The target was the UPF0336 protein MPTA5024_08480 from Actinomycetes.

Target sequence: MPLNPAFKGRVYPPTEPYEVGREKIREFAEAIGEPDPAADPDGPVVAPPTFAIVLTMRAERQAVFDPELGLDLSRLLHREQRFDYTRPIVAGDRLTVTVRVEDVGGAGPADVLTLSSAVTTTDGEHVCTATATLVTMGDEDA

Starting minibinder sequence: GRLRIEQDGNELTATYEDDDGEEFVLRVRGPDPAELRPILEDPDVPFPLRSRDQSPDLEDADRVVFVVSRDGRVERRTI

Computed backbone of the complex, before any changes:
């Protein structure tokens, strides 16, 4: 069953606010082998540039598990992940994520789903837009 | 697998090709090239990659699967 093209432009509800914790940032940085982000005791604790995935992946579940969209998880490939920052994420940020289905389409034998996640502060400041390109191979006829 | 990292101004592109030839592309863009430095300062510890098989058989798809290259060795890590 192909992806539902009527979902193009669908916007999911904003997530509940998430407060970015210093410990979560340090845990993430350690896992990817980065220096201690709190090395400057007088400076902000700055998250690595891929940290937004912690928030956006959770928010994207609204679309990924939507049975009406029809994404086949058994054949799913995460082809591309993009992060476009207006500023870095720092400890103490209070963030919400709004997911949009940017495109539903085909590329030859594959169905392509493009999701964007706008990461904003609770005060409305844009911080990051994350874009995920997901590919699922459609059924082929012999 | 193979990992290639390129930077063009304020955009970093990391391309990972697994042993089956499938590619994953990570792009990070910021207003200041210095914000990309943590990725560039450790070329042997690549960025986190999402698993393409993100738990169709699991109740929770919150996992992030990393591919890490250390001293020419590749390993997967999960957060």
């Amino acid at each position: 069953m192909p992806l539902n093209p009527a979902f193009k432009g669908r916007v999911y509800p904003p997530t509940e606010p998430y407060e970015v914790g210093r410990e979560k940032i340090r845990e993430f940085a350690e896992a990817i082998g980065e220096p201690d982000p709190a090395a400057d005791p007088d400076g902000p604790v700055v998250a690595p540039p891929t940290f937004a995935i912690v928030l956006t992946m959770r928010a994207e579940r609204q679309a990924v598990f939507d049975p009406e969209l029809g994404l086949d998880l058994s054949r799913l490939l995460h082809r591309e992940q993009r992060f476009d920052y207006t500023r870095p994420i720092v400890a103490g940020d209070r963030l919400t994520v709004t997911v949009r289905v940017e495109d539903v389409g085909g590329a030859g034998p594959a169905d392509v789903l493009t999701l964007s996640s706008a990461v904003t502060t609770t005060d409305g400041e844009h911080v990051c837009t994350a874009t995920a390109t997901l590919v699922t191979m459609g059924d082929e006829d012999a | 697998g193979r990992l290639r990292i390129e930077q063009d101004g304020n955009e970093l592109t990391a391309t990972y090709e697994d042993d089956d030839g499938e590619e994953f592309v990570l792009r990070v863009r910021g207003p200041d090239p210095a914000e990309l430095r943590p990725i560039l300062e450790d070329p042997d510890v690549p960025f986190p990659l999402r698993s393409r098989d993100q738990s169709p058989d699991l109740e929770d798809a919150d996992r992030v699967v990393f591919v890490v290259s250390r001293d020419g060795r590749v390993e997967r890590r999960t957060i």

Every structure and outcome here was computed, and none was measured.

## Mutant 1: position 52

The first substitution was binder arginine 52 to phenylalanine, in a loop where the arginine had rested against target Leu77. When it was applied, binding was predicted to strengthen greatly.

Phe52 made no steady target contact in this model, but binder Asp42, Pro48 and Leu49 gained packing against target Glu34, Phe83 and His78, respectively, while binder Phe24 lost contacts. The benefit may therefore have come indirectly, from how the loop settled. This mutant became the parent, the design on which further substitutions were made.

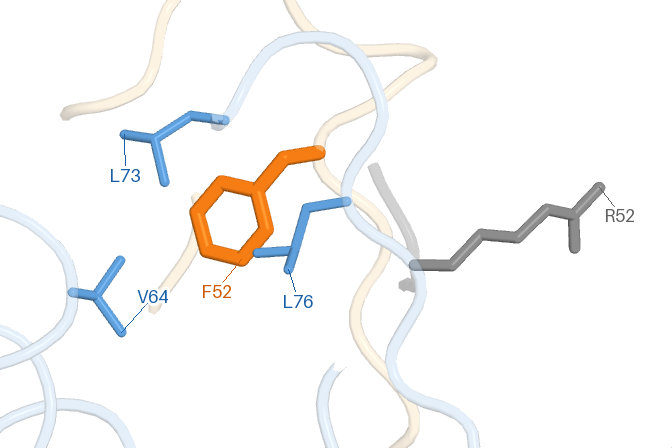
Arginine 52 to phenylalanine, with the old binder laid onto the new pose, the old side chain in gray, the new in orange, and target Val64, Leu73 and Leu76 in blue. In every panel, a dashed line is a polar contact in that particular model; the text goes by what most predictions agree on, which may be fewer bonds.

## Mutant 2: positions 22, 28 and 52

This mutant combined glutamate 22 to phenylalanine and valine 28 to isoleucine, both in binder strand 3, with phenylalanine 52 to proline. Glu22 had formed a salt bridge with target Arg79, and Val28 had touched target Tyr85. The predicted outcome for engagement of the target was a large loss.

Phe22 met target Leu77, Ile28 added target Pro49, and Pro52 grazed Leu77, but the binder shifted and its Pro48 left target Thr50 and Phe83. The missing salt bridge or a proline-constrained loop could have contributed. The parent was kept.

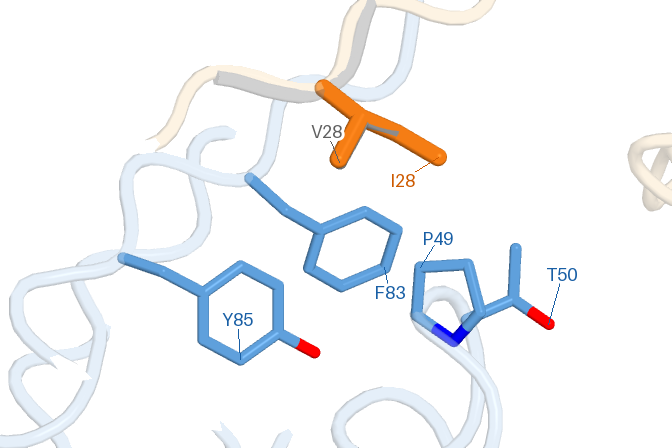
Valine 28 to isoleucine, with target Pro49, Thr50, Phe83 and Tyr85.

## Mutant 3: position 59

Glutamate 59 to glycine altered a binder loop residue that had only brushed target Arg61. Grafting it onto the parent greatly loosened the modelled grip on the target.

Gly59 made a backbone hydrogen bond to that arginine, yet the binder moved and lost packing against target Glu34 and Phe83. Glycine may have made the loop too flexible, or removed a useful attraction between opposite charges. Glu59 stayed.

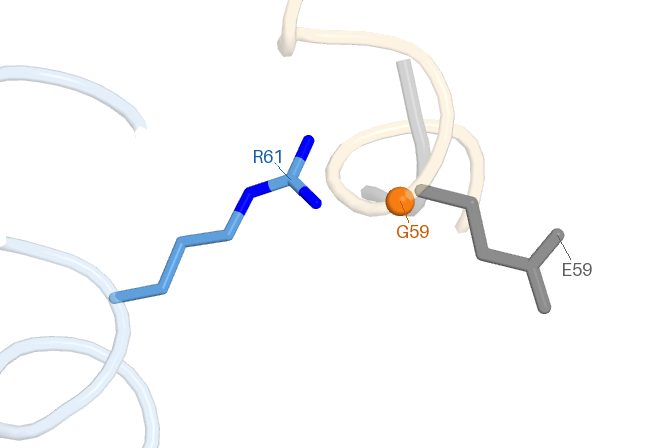
Glutamate 59 to glycine, beside target Arg61.

## Mutant 4: positions 27 and 52

Arginine 27 to glutamate was paired with the reversion of phenylalanine 52 to arginine. In binder strand 3, Arg27 had formed a salt bridge with target Glu80, lain against Arg82 and shared backbone hydrogen bonds with Gln81 and Phe83. Once both substitutions were in place, the binder was expected to bind far more loosely.

No reliable pose emerged. The reversion undid an earlier gain and may have sufficed to explain the result, although Glu27 might also have been repelled by target Glu80. Neither was retained.

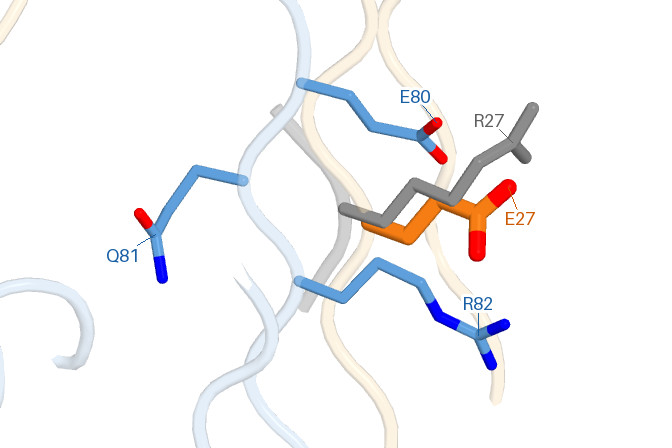
Arginine 27 to glutamate, with target Glu80, Gln81 and Arg82.

## Mutant 5: positions 42 and 61

Two binder loop substitutions came together, aspartate 42 to serine and alanine 61 to tyrosine. Asp42 had sat against the like-charged target Glu34, and Ala61 had scarcely reached target Met57. By prediction, this mutant probably bound more strongly.

Tyr61 spread across Met57, Arg61, Val64 and Phe65 on a target helix, while Ser42 only skimmed target Gly33 and Glu34. Covering a largely hydrophobic patch and relieving charge repulsion were both plausible benefits, though their shares could not be separated. Both substitutions entered the parent.

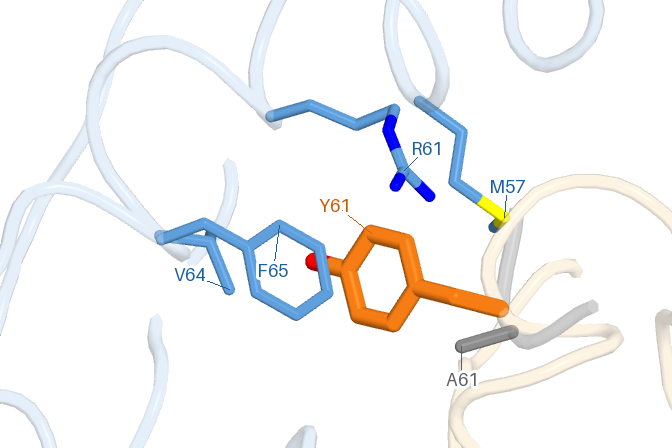
Alanine 61 to tyrosine, with target Met57, Arg61, Val64 and Phe65.

## Mutant 6: positions 26 and 38

Leucine 26 to threonine in binder strand 3 accompanied proline 38 to asparagine in helix 1. Leu26 had nestled among target Thr50, Gln81 and Phe83, and Pro38 had touched target Pro49. What the pair did to computed binding was weaken it sharply.

Thr26 kept only the Phe83 contact, and Asn38 had no stable partner. The polar replacements probably gave up useful hydrophobic packing, and the parent stood.

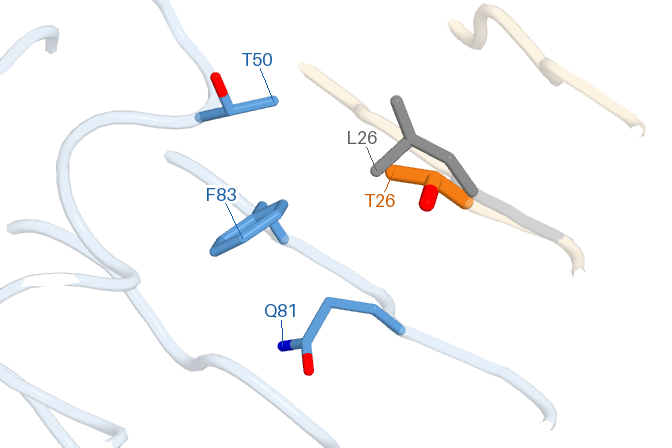
Leucine 26 to threonine, with target Thr50, Gln81 and Phe83.

## Mutant 7: positions 11, 30 and 52

The binder received glutamate 11 to arginine, glycine 30 to isoleucine and phenylalanine 52 to histidine. Glu11, in strand 2, had formed a salt bridge with target Arg82; Gly30 had grazed target Tyr85, and Phe52 had lacked a steady contact. When these were applied, binding was predicted to weaken greatly.

The binder could not be placed with confidence. Setting an arginine opposite target Arg82 plausibly turned attraction into repulsion, but the other substitutions could also have mattered. All were dropped.

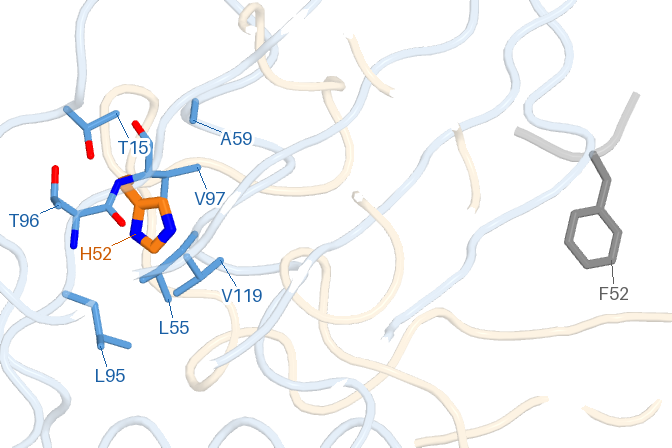
Phenylalanine 52 to histidine, with the mutant laid onto the parent's pose and target residues including Thr15, Leu55, Leu95 and Val97.

## Mutant 8: positions 27 and 46

Arginine 27 to glycine removed the binder side chain lying against target Glu80 and Arg82, while proline 46 to valine changed a strand 4 residue touching target Ile32 and Thr50. The predicted outcome for engagement was essentially no change.

Gly27 preserved the backbone hydrogen bonds to target Gln81 and Phe83, and Val46 kept the proline's partners. This suggested that position 27 mattered more for its backbone than for its salt bridge. The parent was kept.

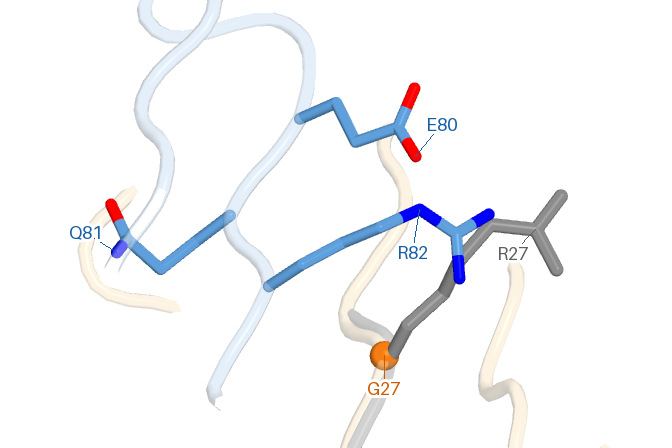
Arginine 27 to glycine, with target Glu80, Gln81 and Arg82.

## Mutant 9: positions 49 and 62

Leucine 49 to alanine and aspartate 62 to leucine both fell at binder loop positions. Leu49 had leaned on target His78, while Asp62 had touched target Met57 and formed a salt bridge with target Arg58. Grafting the pair onto the parent severely loosened its predicted grip.

There was no trustworthy pose to inspect. Leucine could not supply the aspartate's charge and alanine offered less packing surface, so either might have been responsible. Neither was carried forward.

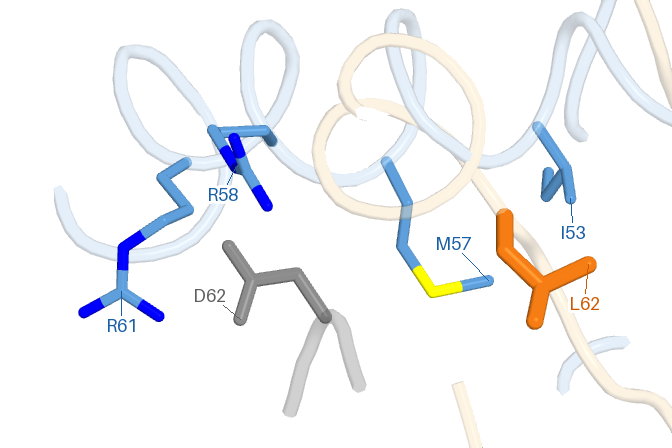
Aspartate 62 to leucine, with the mutant laid onto the parent's pose beside target Ile53, Met57, Arg58 and Arg61.

## Mutant 10: positions 25 and 28

Binder strand 3 took valine 25 to glutamate and valine 28 to tryptophan. Val25 had paired its backbone with target Arg79 and Gln81 and touched Glu80, while Val28 had rested on target Tyr85. Once both were introduced, the binder was expected to hold the target much more loosely.

The model gave no dependable arrangement. A negative charge beside target Glu80, or an oversized ring near Tyr85, could have disrupted strand pairing. Both valines stayed.

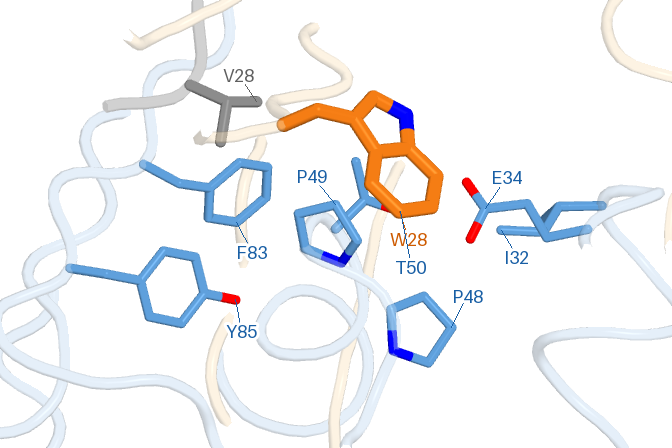
Valine 28 to tryptophan, with the mutant laid onto the parent's pose and target residues including Ile32, Pro49, Phe83 and Tyr85.

## Mutant 11: positions 39, 49 and 61

The binder substitutions were isoleucine 39 to valine in helix 1, and leucine 49 to valine and tyrosine 61 to leucine at loop positions. Ile39 had contacted target Pro49, Leu49 target His78, and Tyr61 the target's helical patch around Met57. This mutant probably bound less strongly, according to the prediction.

Val39 still reached Pro49, but Val49 only brushed target Met57 and His78, and Leu61 hardly met target Arg61. The smaller loop side chains seemed unable to cover these surfaces. The parent was retained.

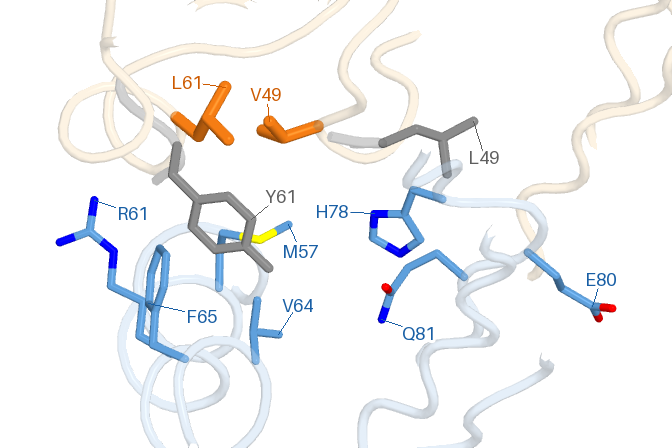
Tyrosine 61 to leucine and leucine 49 to valine, with target residues including Met57, Arg61, Phe65 and His78.

## Mutant 12: position 30

Glycine 30 to valine was made alone, at the end of binder strand 3, where the glycine had lightly touched target Tyr85. Its effect on modelled binding was to weaken it greatly.

The binder took a different pose, in which Val30 had no lasting target contact. A branched residue may have disturbed the backbone in this particular parent, but the contacts did not establish a cause. The mutant was set aside.

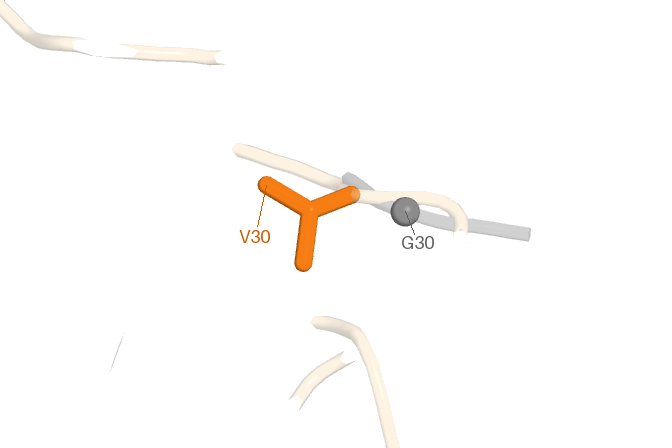
Glycine 30 to valine, with the old binder laid onto the new pose and no target residue near enough to draw.

## Mutant 13: positions 23 and 56

Glutamate 23 to leucine in binder strand 3 was combined with proline 56 to aspartate in a loop. Glu23 had made only marginal contact with target Arg79, and Pro56 had no steady partner in this parent. When both were applied, binding was predicted to persist about unchanged.

Leu23 hydrogen-bonded to Arg79 through its backbone, and Asp56 remained unengaged. Neither side chain appeared important to the interface, and the parent stood.

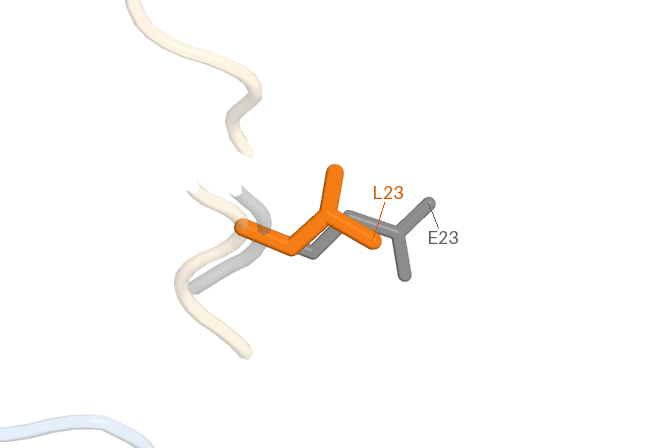
Glutamate 23 to leucine, with no target residue close enough to show.

## Mutant 14: positions 54, 58 and 67

This mutant carried glutamine 54 to phenylalanine and leucine 58 to valine in a binder loop, plus valine 67 to leucine in strand 5. Gln54 had skimmed target Leu76 and Leu77, Leu58 had lain against target Phe65 and Leu73, and Val67 against target Ile32. The computed outcome for engagement was no appreciable change.

Phe54 grazed target Ser74, Val58 lost the leucine's contacts, and Leu67 stayed on Ile32. The packing at position 58 thus seemed dispensable, at least in this combination. None was adopted.

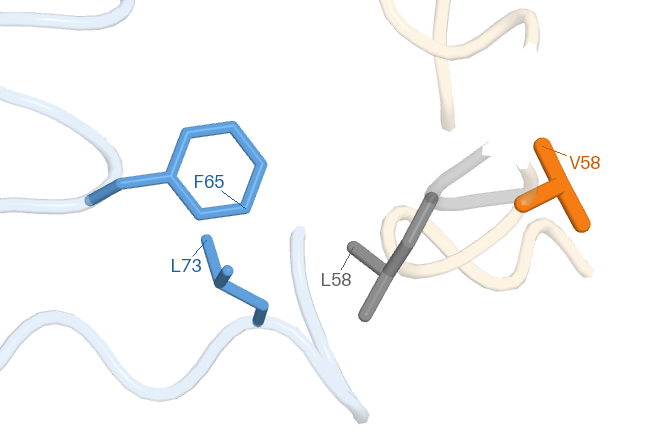
Leucine 58 to valine, with target Phe65 and Leu73.

## Mutant 15: positions 30, 44 and 50

Glycine 30 to valine returned, with aspartate 44 to glutamate in binder strand 4 and arginine 50 to tyrosine in a loop. Gly30 and Asp44 had brushed target Tyr85 and Ile32, respectively. Arg50 had touched target Met57, with a salt bridge to Glu60 and a hydrogen bond to His78. Grafting the three onto the parent improved its predicted grip.

Val30 now sat against Tyr85, Glu44 skimmed target Ile32 and Gly33, and Tyr50 had no steady target contact. Since Val30 alone had fared badly, its effect apparently depended on one or both companions, in a way the contacts did not explain. All three entered the parent.

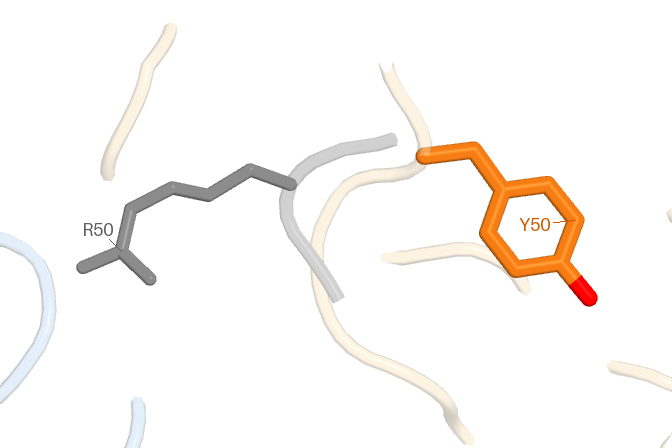
Arginine 50 to tyrosine, with the old binder laid onto the new pose and no target residue within drawing range.

## Mutant 16: positions 24 and 29

Phenylalanine 24 to histidine and arginine 29 to lysine both lay in binder strand 3. Phe24 had touched target Leu77. Arg29 had paired its backbone with target Phe83 and Tyr85 and formed a salt bridge with Asp84, close to the like-charged Arg82. Once both were in place, the binder was expected to bind much as before.

His24 kept Leu77 and added a hydrogen bond to the backbone of target His78. Lys29 preserved the strand pairing but lost both the salt bridge and the like-charge approach, effects that may have cancelled. The parent was kept.

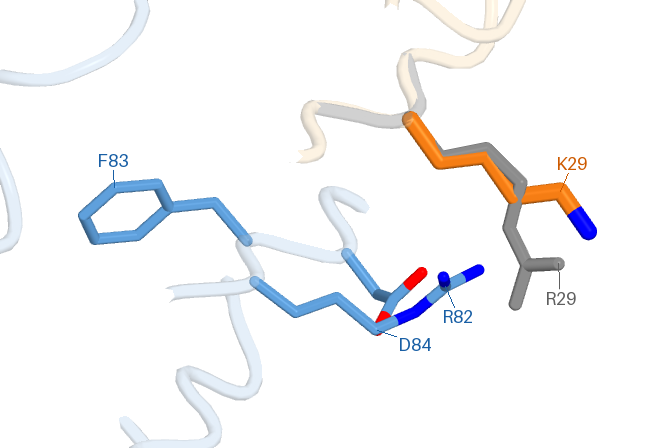
Arginine 29 to lysine, with target Arg82, Phe83 and Asp84.

## Mutant 17: position 77

Arginine 77 to asparagine shortened a side chain in binder strand 6 that had lain against target Ala31 and hydrogen-bonded to its backbone. As modelled, this mutant probably bound far less strongly.

Asn77 made no stable target contact, and the binder adopted another pose. Asparagine was presumably too short to replace an anchor at this edge of the interface. Arg77 stayed.

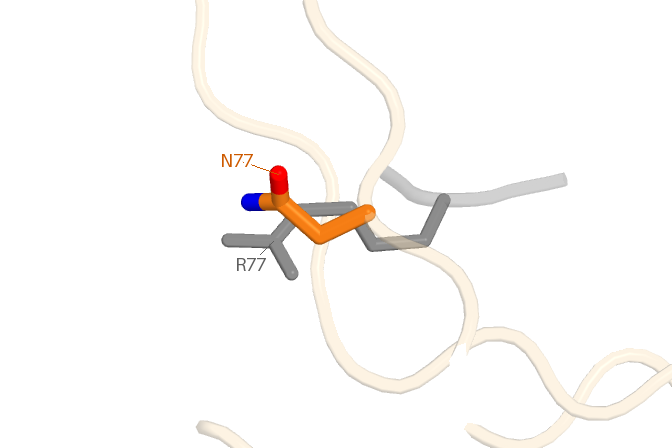
Arginine 77 to asparagine, with the old binder laid onto the new pose and no target residue near enough to draw.

## Mutant 18: positions 26, 39 and 58

The binder received leucine 26 to glutamine, isoleucine 39 to leucine and leucine 58 to tryptophan. Leu26 had contacted target Thr50, Gln81 and Phe83, and Ile39 target Pro49. Leu58 had touched target Phe65 and Leu73, with a backbone hydrogen bond to Arg61. What these did to predicted binding was weaken it severely.

The pose shifted, Gln26 only grazed Thr50, and neither Leu39 nor Trp58 held a contact. Packing against target Tyr85 and Pro88 was lost too. As in mutant 6, a polar residue at position 26 was a plausible but unisolated cause. The parent stood.

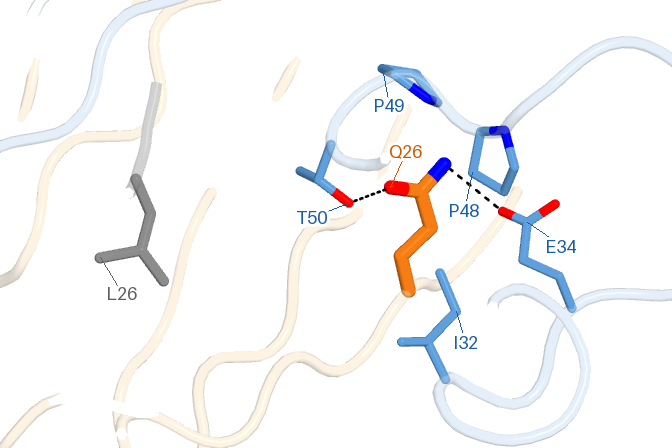
Leucine 26 to glutamine, with the old binder laid onto the new pose beside target Ile32, Glu34, Pro48, Pro49 and Thr50.

## Mutant 19: position 25

Valine 25 to serine changed a binder strand 3 residue that had touched target Glu80 and shared backbone hydrogen bonds with Arg79 and Gln81. When it was applied, binding was predicted to remain about the same.

Ser25 lost the Glu80 packing but kept the hydrogen bonds, suggesting that the backbone did most of the work here. The substitution was not carried forward.

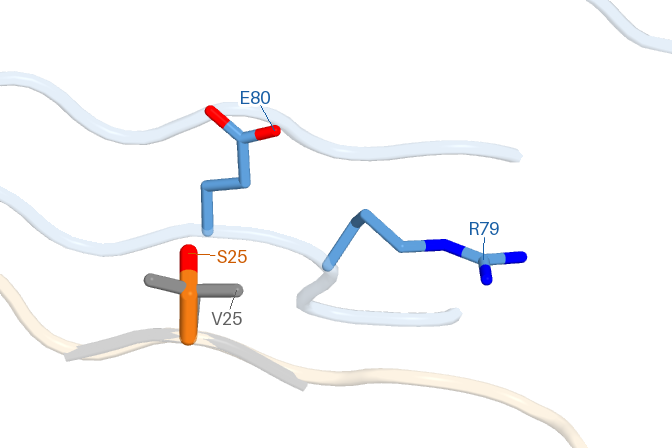
Valine 25 to serine, with target Arg79 and Glu80.

## What the predictions favored

The best design overall was mutant 15, predicted to bind far better than the start. It carried glycine 30 to valine, aspartate 42 to serine, aspartate 44 to glutamate, arginine 50 to tyrosine, arginine 52 to phenylalanine and alanine 61 to tyrosine.

Final sequence: GRLRIEQDGNELTATYEDDDGEEFVLRVRVPDPAELRPILESPEVPFPLYSFDQSPDLEDYDRVVFVVSRDGRVERRTI

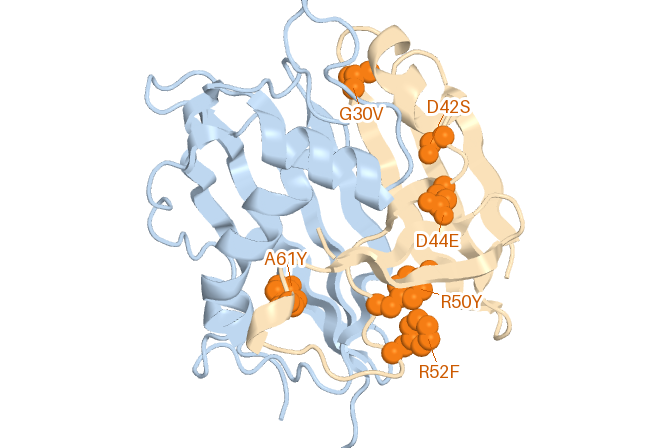
The whole final complex, with the target in pale blue, the binder in pale orange and side chains differing from the start as orange spheres.

Its confidently modelled interface centered on binder strand 3, paired backbone to backbone with the target strand from Arg79 to Tyr85. Binder positions 25, 27 and 29 tolerated serine, glycine and lysine, respectively, with that pairing intact. The predictions favored moderately sized hydrophobic residues alongside it: binder Leu26 on target Thr50 and Phe83, Val28 on target Tyr85, and Pro38 and Ile39 on target Pro49.

Around this core they favored aromatic binder residues at 52 and 61. In the final model, Phe52 touched target Leu77 and paired its backbone with Leu76, while Tyr61 covered the target's helical patch from Met57 to Phe65. The preferred designs also kept binder Leu49, acidic Glu11 and Asp62 facing target Arg82 and Arg58, a neutral Ser42 near target Glu34, and the long Arg77 reaching target Ala31.

The clearest predicted penalties, from single substitutions, attached to binder arginine at 52, glycine at 59, asparagine at 77, and valine at 30 without the accompanying changes at 44 and 50. On the less certain evidence of combined substitutions, the predictions also favored avoiding polar residues at 26, great bulk at 28, smaller side chains at 49 and 61, and charges matching those of target Glu34, Glu80 or Arg82 close by.